# Nanobody design against a gammaproteobacterial immunity protein

The target is an immunity protein from Gammaproteobacteria, or possibly one domain of it. The site is mostly helical, with contributions from loops and a strand.

Target sequence: MIDFQTMFEKESVSDIVSFFAGSAKGIGYPQLDNFFVRYRFDVIGDGELLEVFDDLLKSGVVEWGEKMLVKKGPNWKEPQFVIEKKYGS

Starting nanobody sequence: QVQLQESGGGLVQPGGSLRLSCAASGSIDDLSRTGWYRQAPGKQREPVAISTSGGSPEYAEPVKGRFTISRDNAQNKVYLQMNSLKPEDTAVYYCWLKDLGRLTQSWGQGTQVTVSS

Predicted starting complex, target first:
Amino acid sequence: MIDFQTMFEKESVSDIVSFFAGSAKGIGYPQLDNFFVRYRFDVIGDGELLEVFDDLLKSGVVEWGEKMLVKKGPNWKEPQFVIEKKYGS
Amino acid sequence: QVQLQESGGGLVQPGGSLRLSCAASGSIDDLSRTGWYRQAPGKQREPVAISTSGGSPEYAEPVKGRFTISRDNAQNKVYLQMNSLKPEDTAVYYCWLKDLGRLTQSWGQGTQVTVSS
């Protein structure tokens, strides 16, 4: 089980988005937003997720799938905290 | 771009209640996130309550149990019911809306709430 409370507290927005985009089939953007509302409540209104996501799209780290799915893009790389197994396997 | 206009602020005694309203110029639907933020003098704007479709709203710890966010999609309105008001709730309150379909957000111009004897 992944400790989302600690992950959302410690890792960058960019790495968290990349993590979810790379899991299984990816994540729907509304569900991704809900995770940030729950675990990073204080950053939602400052527009950080909106800006970071736009940057990740433009750089090819993530891309759109069907029905607002966020998935791996051609330049996606496994986040360093996953490589280091910081929050489990 | 959705325009937001708050109303319902004012002067109230400690222990009193106020209901803030926010009129949106566009549709509020399941891809909308709506919320209220506040800014006290000399402080940064902070989140108070955020509502999502289908889930329980999230509240800042100091207001849990006292404030309730709600919305009326048919009338394009968002509400904040504020009960048991305290002097530390004194702030300008801002309505906020995020449109997940367009990946945009909008802010109202704010309404003053003052809690004082």
């Amino acid at each position: 089980m992944i400790d989302f409370q600690t992950m959302f507290e410690k890792e960058s927005v960019s790495d968290i988005v990349s993590f979810f985009a790379g899991s299984a089939k990816g994540i729907g953007y509304p569900q991704l937003d809900n995770f940030f509302v729950r675990y990073r409540f204080d950053v939602i209104g400052d527009g950080e997720l909106l800006e970071v996501f736009d940057d990740l799209l433009k750089s090819g780290v993530v891309e759109w799938g069907e029905k607002m799915l966020v998935k791996k893009g051609p330049n996606w790389k496994e986040p360093q905290f996953v490589i280091e197994k910081k929050y489990g396997s | 771009q959705v325009q937001l206009q708050e109303s319902g602020g004012g002067l109230v005694q400690p222990g009193g209640s106020l209901r803030l309203s926010c009129a949106a110029s566009g549709s509020i639907d399941d891809l909308s996130r709506t919320g209220w933020y506040r800014q006290a003098p000399g402080k940064q704007r902070e989140p108070v309550a955020i509502s999502t479709s289908g889930g329980s709203p999230e509240y800042a710890e100091p207001v849990k149990g006292r404030f309730t966010i709600s919305r009326d999609n048919a009338q394009n309105k968002v509400y904040l019911q504020m009960n048991s008001l305290k002097p530390e709730d004194t702030a300008v309150y801002y309505c906020w809306l995020k449109d997940l379909g367009r990946l945009t957000q909008s802010w109202g111009q704010g309404t003053q709430v003052t809690v004082s004897s």

Numbering is sequential along each chain, not an antibody scheme. The target site includes hydrophobic residues (Y29, P30, V37, F41, I44, L50, F53, W64, M68), polar ones (D33, N34, R38, D42) and the backbone of G45.

All structures, and all verdicts on whether binding rises, falls or holds, are computed rather than measured. Each round mutates the template, the best nanobody so far.

## Round 1

L to S at position 100, in CDR3, is far inferior by the score. The leucine rests against target Y29, P30 and D33, whereas the serine variant cannot be placed reliably. A small polar side chain probably leaves this largely nonpolar patch uncovered.

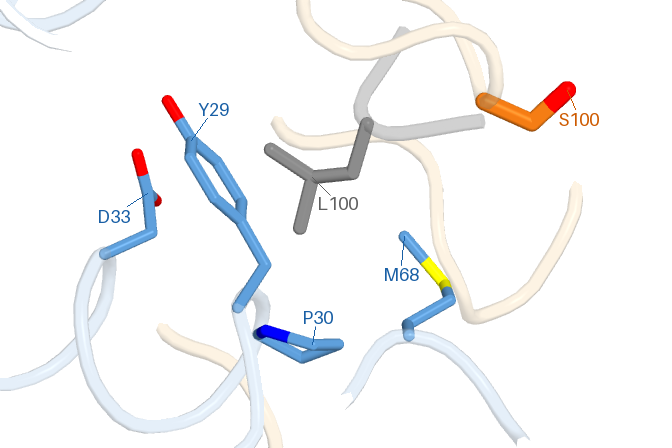
L to S at 100, overlaid on the earlier pose near Y29, P30, D33 and M68, with the old side chain gray, the new orange and target residues blue. Here and below, any dashes link polar atoms that lie close in one sampled model; a bond that most other predictions lack is treated as absent in the text.

## Round 2

With G to R at position 101, in CDR3, predicted affinity increases. Both residues only graze target M68, so the contacts do not explain the gain. R101 enters the template.

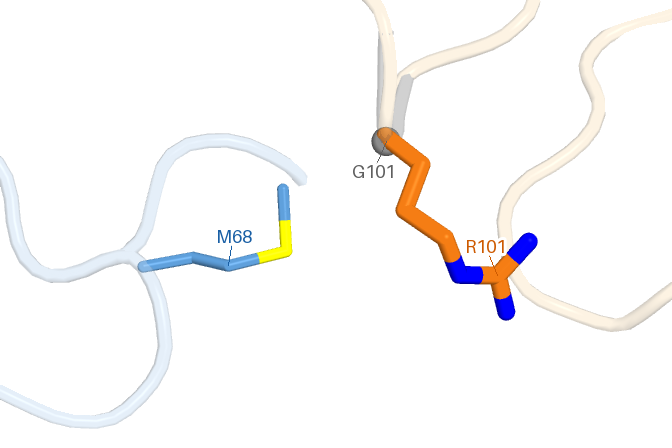
G to R at 101, beside target M68.

## Round 3

G to D at position 54, in CDR2, leaves the score essentially level. The glycine has no lasting contact and the aspartate merely brushes target N34. The template keeps its glycine.

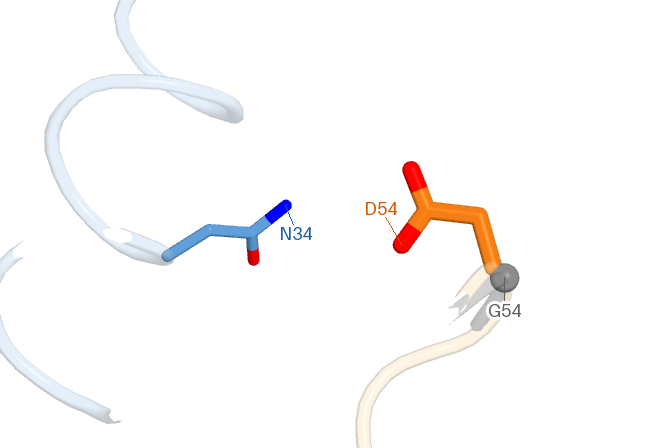
G to D at 54, beside target N34.

## Round 4

R to V at position 33 and Q to S at position 105 give a design inferior by the score. In CDR1, binder R33 makes a salt bridge to target D33 and hydrogen-bonds to N34 and the P30 backbone; valine only skims D33. In CDR3, serine loses the glutamine's hydrogen bond to the target G45 backbone and its contact with L50. Either loss could be responsible.

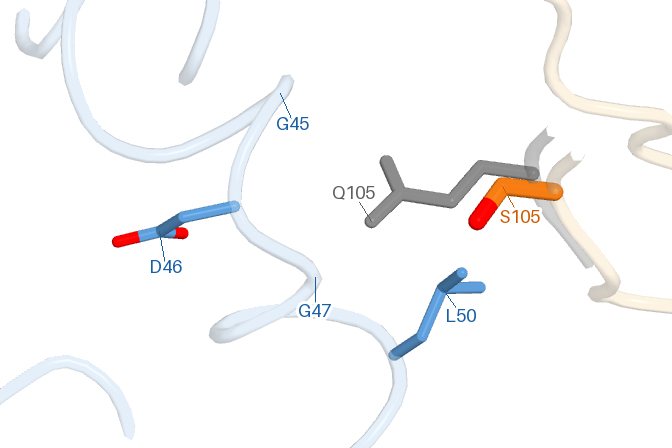
Q to S at 105, near target G45, D46, G47 and L50.

## Round 5

After E to G at position 58 and Y to S at position 59, both in CDR2, predicted affinity decreases sharply. The glutamate lies across target V37, R38 and F41, a surface glycine hardly reaches. Position 59 grazes F41 either way. Binder W96 and Q105 also lose contacts with target G45, suggesting a wider disturbance.

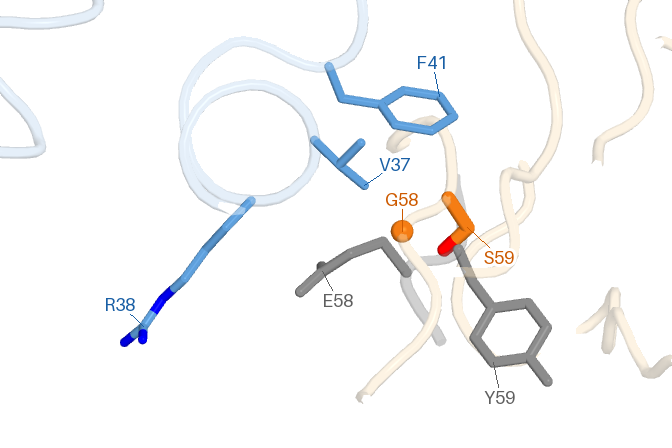
E to G at 58 and Y to S at 59, near target V37, R38 and F41.

## Round 6

Y to F at position 59 with L to R at position 100 is far inferior by the score. Position 59 still just brushes target F41. The arginine trades leucine's contact with target Y29 for a salt bridge to D33 and hydrogen bonds to N34 and the P30 backbone.

Elsewhere contacts are both gained and lost, with binder R33 giving up its own bond to P30. The new polar bonds may not repay the lost hydrophobic cover, although F59 could contribute.

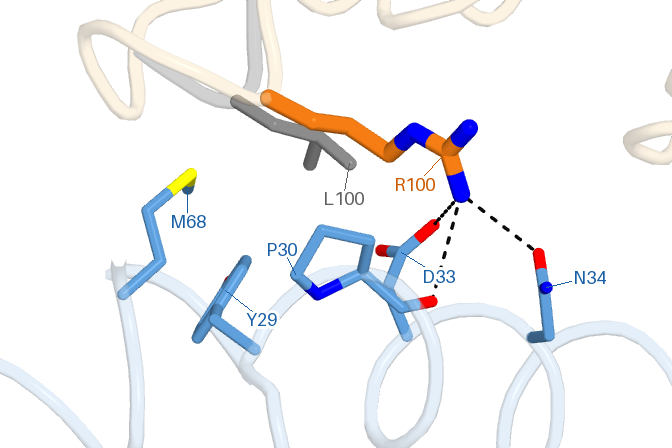
L to R at 100, near target Y29, P30, D33, N34 and M68.

## Round 7

Predicted affinity decreases with I to L at position 50 and E to D at position 58. Leucine keeps the isoleucine's contacts with target V37, F41 and I44. The shorter aspartate retains V37 and F41 but misses R38, and binder R33 loses its bond to the target P30 backbone. Reach at 58 or shape at 50 may matter.

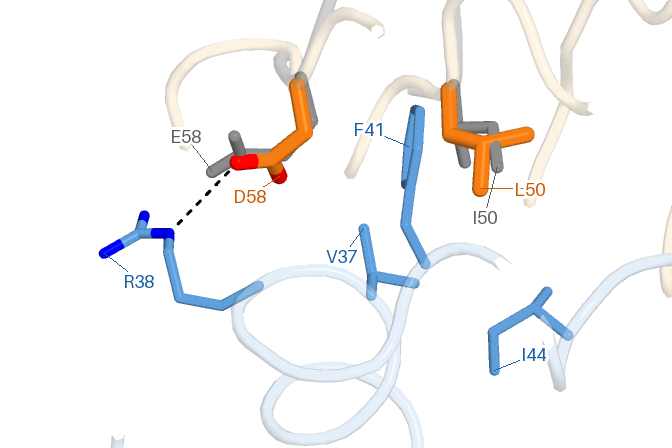
I to L at 50 and E to D at 58, near target V37, R38, F41 and I44.

## Round 8

Y to G at position 59 and L to A at position 100 make the design far inferior by the score. No dependable binding mode emerges. As in round 1, the leucine covering target Y29, P30 and D33 gives way to something small, though glycine at 59 may also loosen the nanobody's fold.

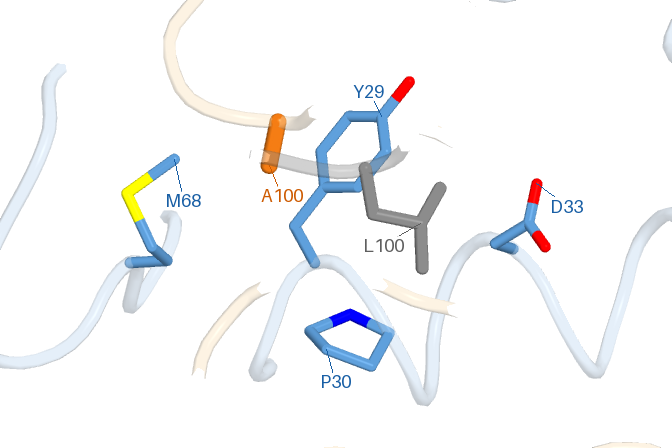
L to A at 100, near target Y29, P30, D33 and M68.

## Round 9

R to T at position 33 with G to D at position 54 is superior by the score. Threonine replaces the arginine's polar network with a hydrogen bond to target D33, while the aspartate brushes N34. Binder T52 and S53 now engage target N34, and W96 gains contact with target I44 as binder I50 loses it.

Since D54 alone was neutral, the gain points to T33, by itself or in combination. A compact side chain may let CDR2 settle closer while still bonding to target D33, which valine cannot do. Both mutations join the template.

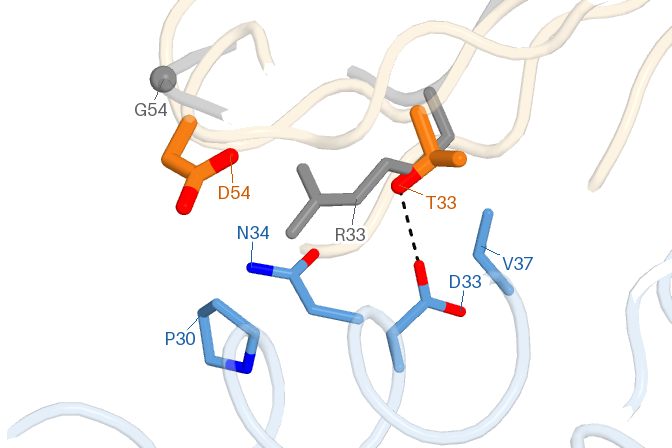
R to T at 33 and G to D at 54, near target P30, D33, N34 and V37.

## Round 10

With W to N at position 96 and Q to S at position 105, predicted affinity decreases steeply. The CDR3 tryptophan covers target I44 and G45, where asparagine holds no contact. Serine again forfeits the G45 backbone bond, and binder K98 slips off target L50. Shrinking both residues probably undermines the grip around G45.

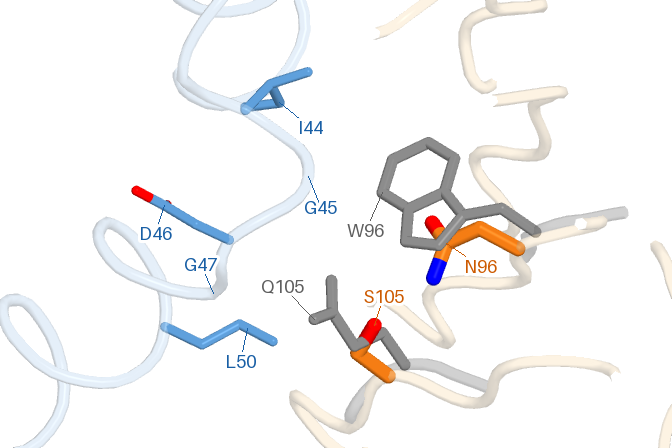
W to N at 96 and Q to S at 105, near target I44, G45, D46, G47 and L50.

## Round 11

D to T at position 29 and T to R at position 52 leave predicted affinity about unchanged. Binder position 29 stays off the interface. Arginine lies against target N34 and V37 as threonine does, and binder A60 picks up target F41. A long, flexible side chain seems tolerated at 52, but neither mutation is kept.

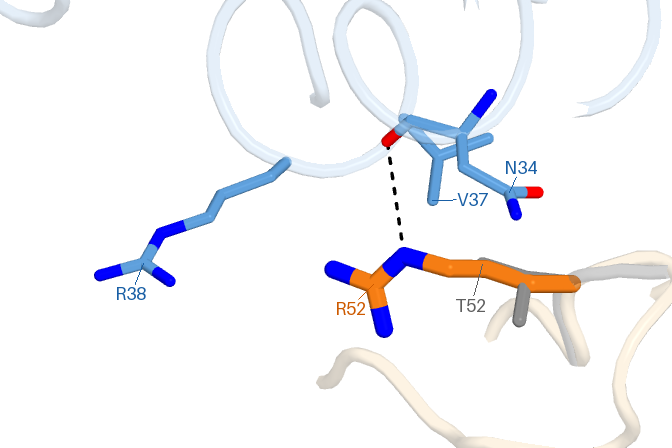
T to R at 52, near target N34, V37 and R38.

## Round 12

S to H at position 32 with P to T at position 57 ties with the template by the score. Neither position holds a target contact before or after. Binder D54 gains a hydrogen bond to target N34 without evident benefit, and the template stands.

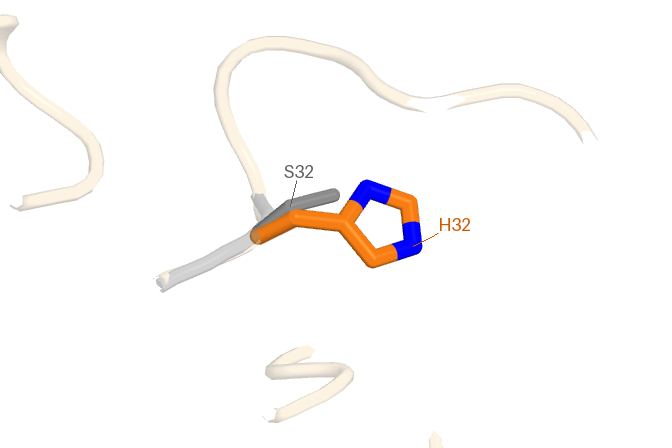
S to H at 32, with no target residue close enough to draw.

## Round 13

T to Y at position 52 and D to H at position 54 prove far inferior by the score. Local contacts with target N34 and V37 persist, but binder P47 loses target D42, and Q105 and W107 lose their hold on G45. Rigid rings in CDR2 may tilt the nanobody away from these distant contacts.

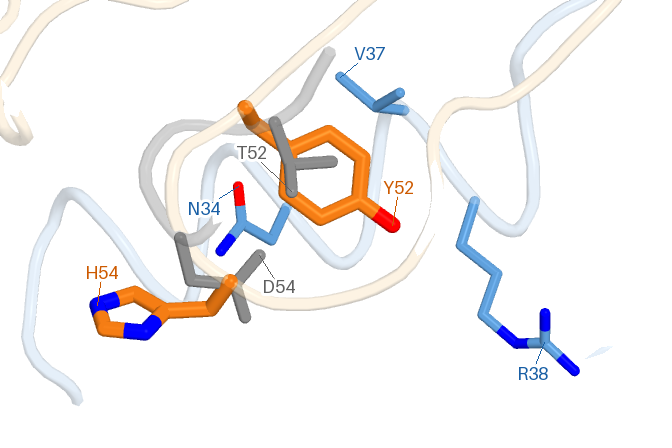
T to Y at 52 and D to H at 54, near target N34, V37 and R38.

## Round 14

Predicted affinity increases with T to L at position 52 and P to T at position 57. Leucine meets the same target residues, N34 and V37, while position 57 makes no steady contact. Binder D54 bonds to N34, and L103 loses target L50.

T57 and the D54 bond also appeared in the neutral round 12, so a better hydrophobic fit of L52 on V37 is the likelier cause, though it is not tested alone. Both mutations are carried forward.

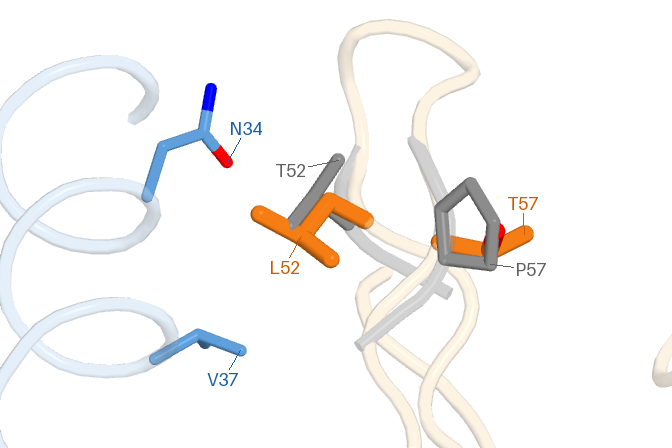
T to L at 52 and P to T at 57, near target N34 and V37.

## Round 15

E to P at position 58 with T to S at position 104 is far inferior by the score. Proline keeps target F41 but loses V37, and may strain the binder's backbone. Position 104 only grazes target L50 in either form, making 58 the stronger suspect.

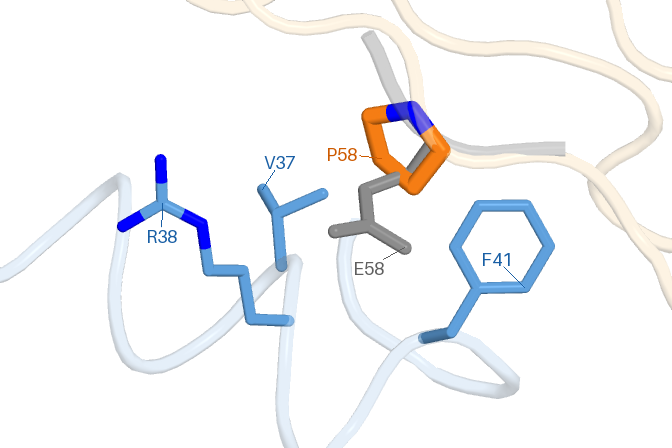
E to P at 58, near target V37, R38 and F41.

## Round 16

Following L to M at position 31 and T to L at position 33, predicted affinity decreases greatly. Methionine preserves the contact with target M68. Leucine touches target D33 but cannot hydrogen-bond to it, and binder S53 and D54 both lose their bonds to N34. A greasy side chain probably suits this polar spot poorly.

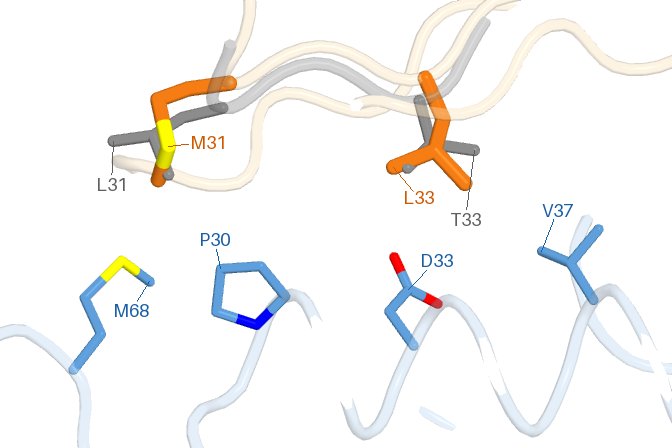
L to M at 31 and T to L at 33, near target P30, D33, V37 and M68.

## Round 17

W to L at position 96 is inferior by the score. Leucine fails to maintain the tryptophan's contacts with target I44 and G45, and binder K98 again loses target L50. Hydrophobicity alone appears insufficient without the broad ring.

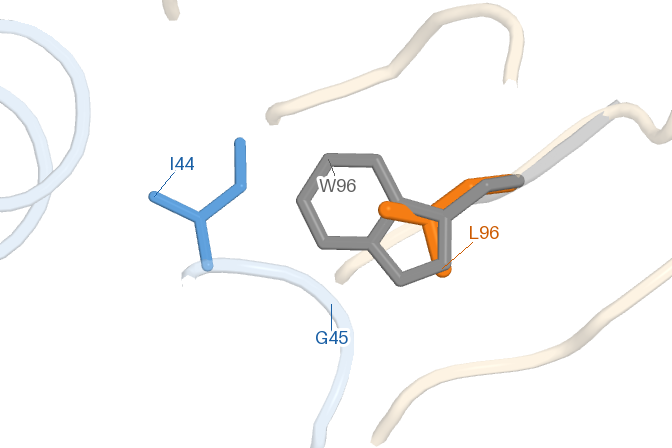
W to L at 96, near target I44 and G45.

## The resulting design

The round 14 design is the overall best, carrying T33, L52, D54, T57 and R101. It is far superior to the start by the score, and its interface is predicted with confidence.

Final sequence: QVQLQESGGGLVQPGGSLRLSCAASGSIDDLSTTGWYRQAPGKQREPVAISLSDGSTEYAEPVKGRFTISRDNAQNKVYLQMNSLKPEDTAVYYCWLKDLRRLTQSWGQGTQVTVSS

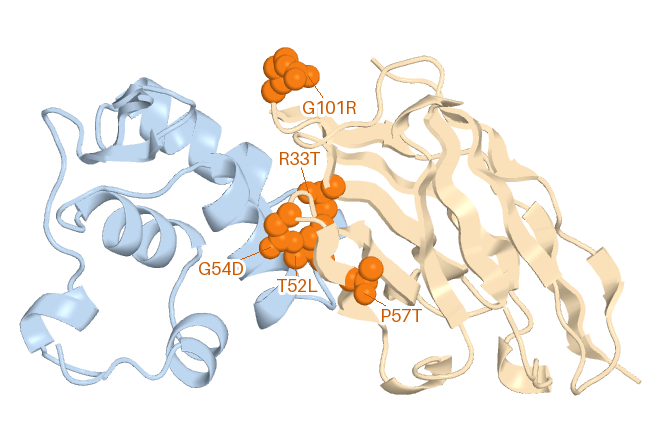
The final complex, with the target pale blue, the binder pale orange and side chains that differ from the start as orange spheres.

## What the target wants

The predictions favor leucine at binder position 100 over target Y29 and P30, and tryptophan at 96 over I44 and G45. Glutamine at 105 bonds to the G45 backbone, although its replacement is only tested in pairs. Binder Y37, P47, K98, L103 and W107 also line the interface but are never varied.

Around target D33 and N34, the favored arrangement is a small hydrogen-bonding threonine at binder position 33, supported by S53 and D54. Over target V37 and F41, it is binder I50, L52 and a full-length E58. Arginine at 101 helps for reasons the contacts leave unclear.

The predictions argue against small or charged residues at 100, smaller ones at 96 or 105, purely nonpolar ones at 33, shortening 58, and placing rings at both 52 and 54. Added polar bonds alone do not assure higher predicted affinity.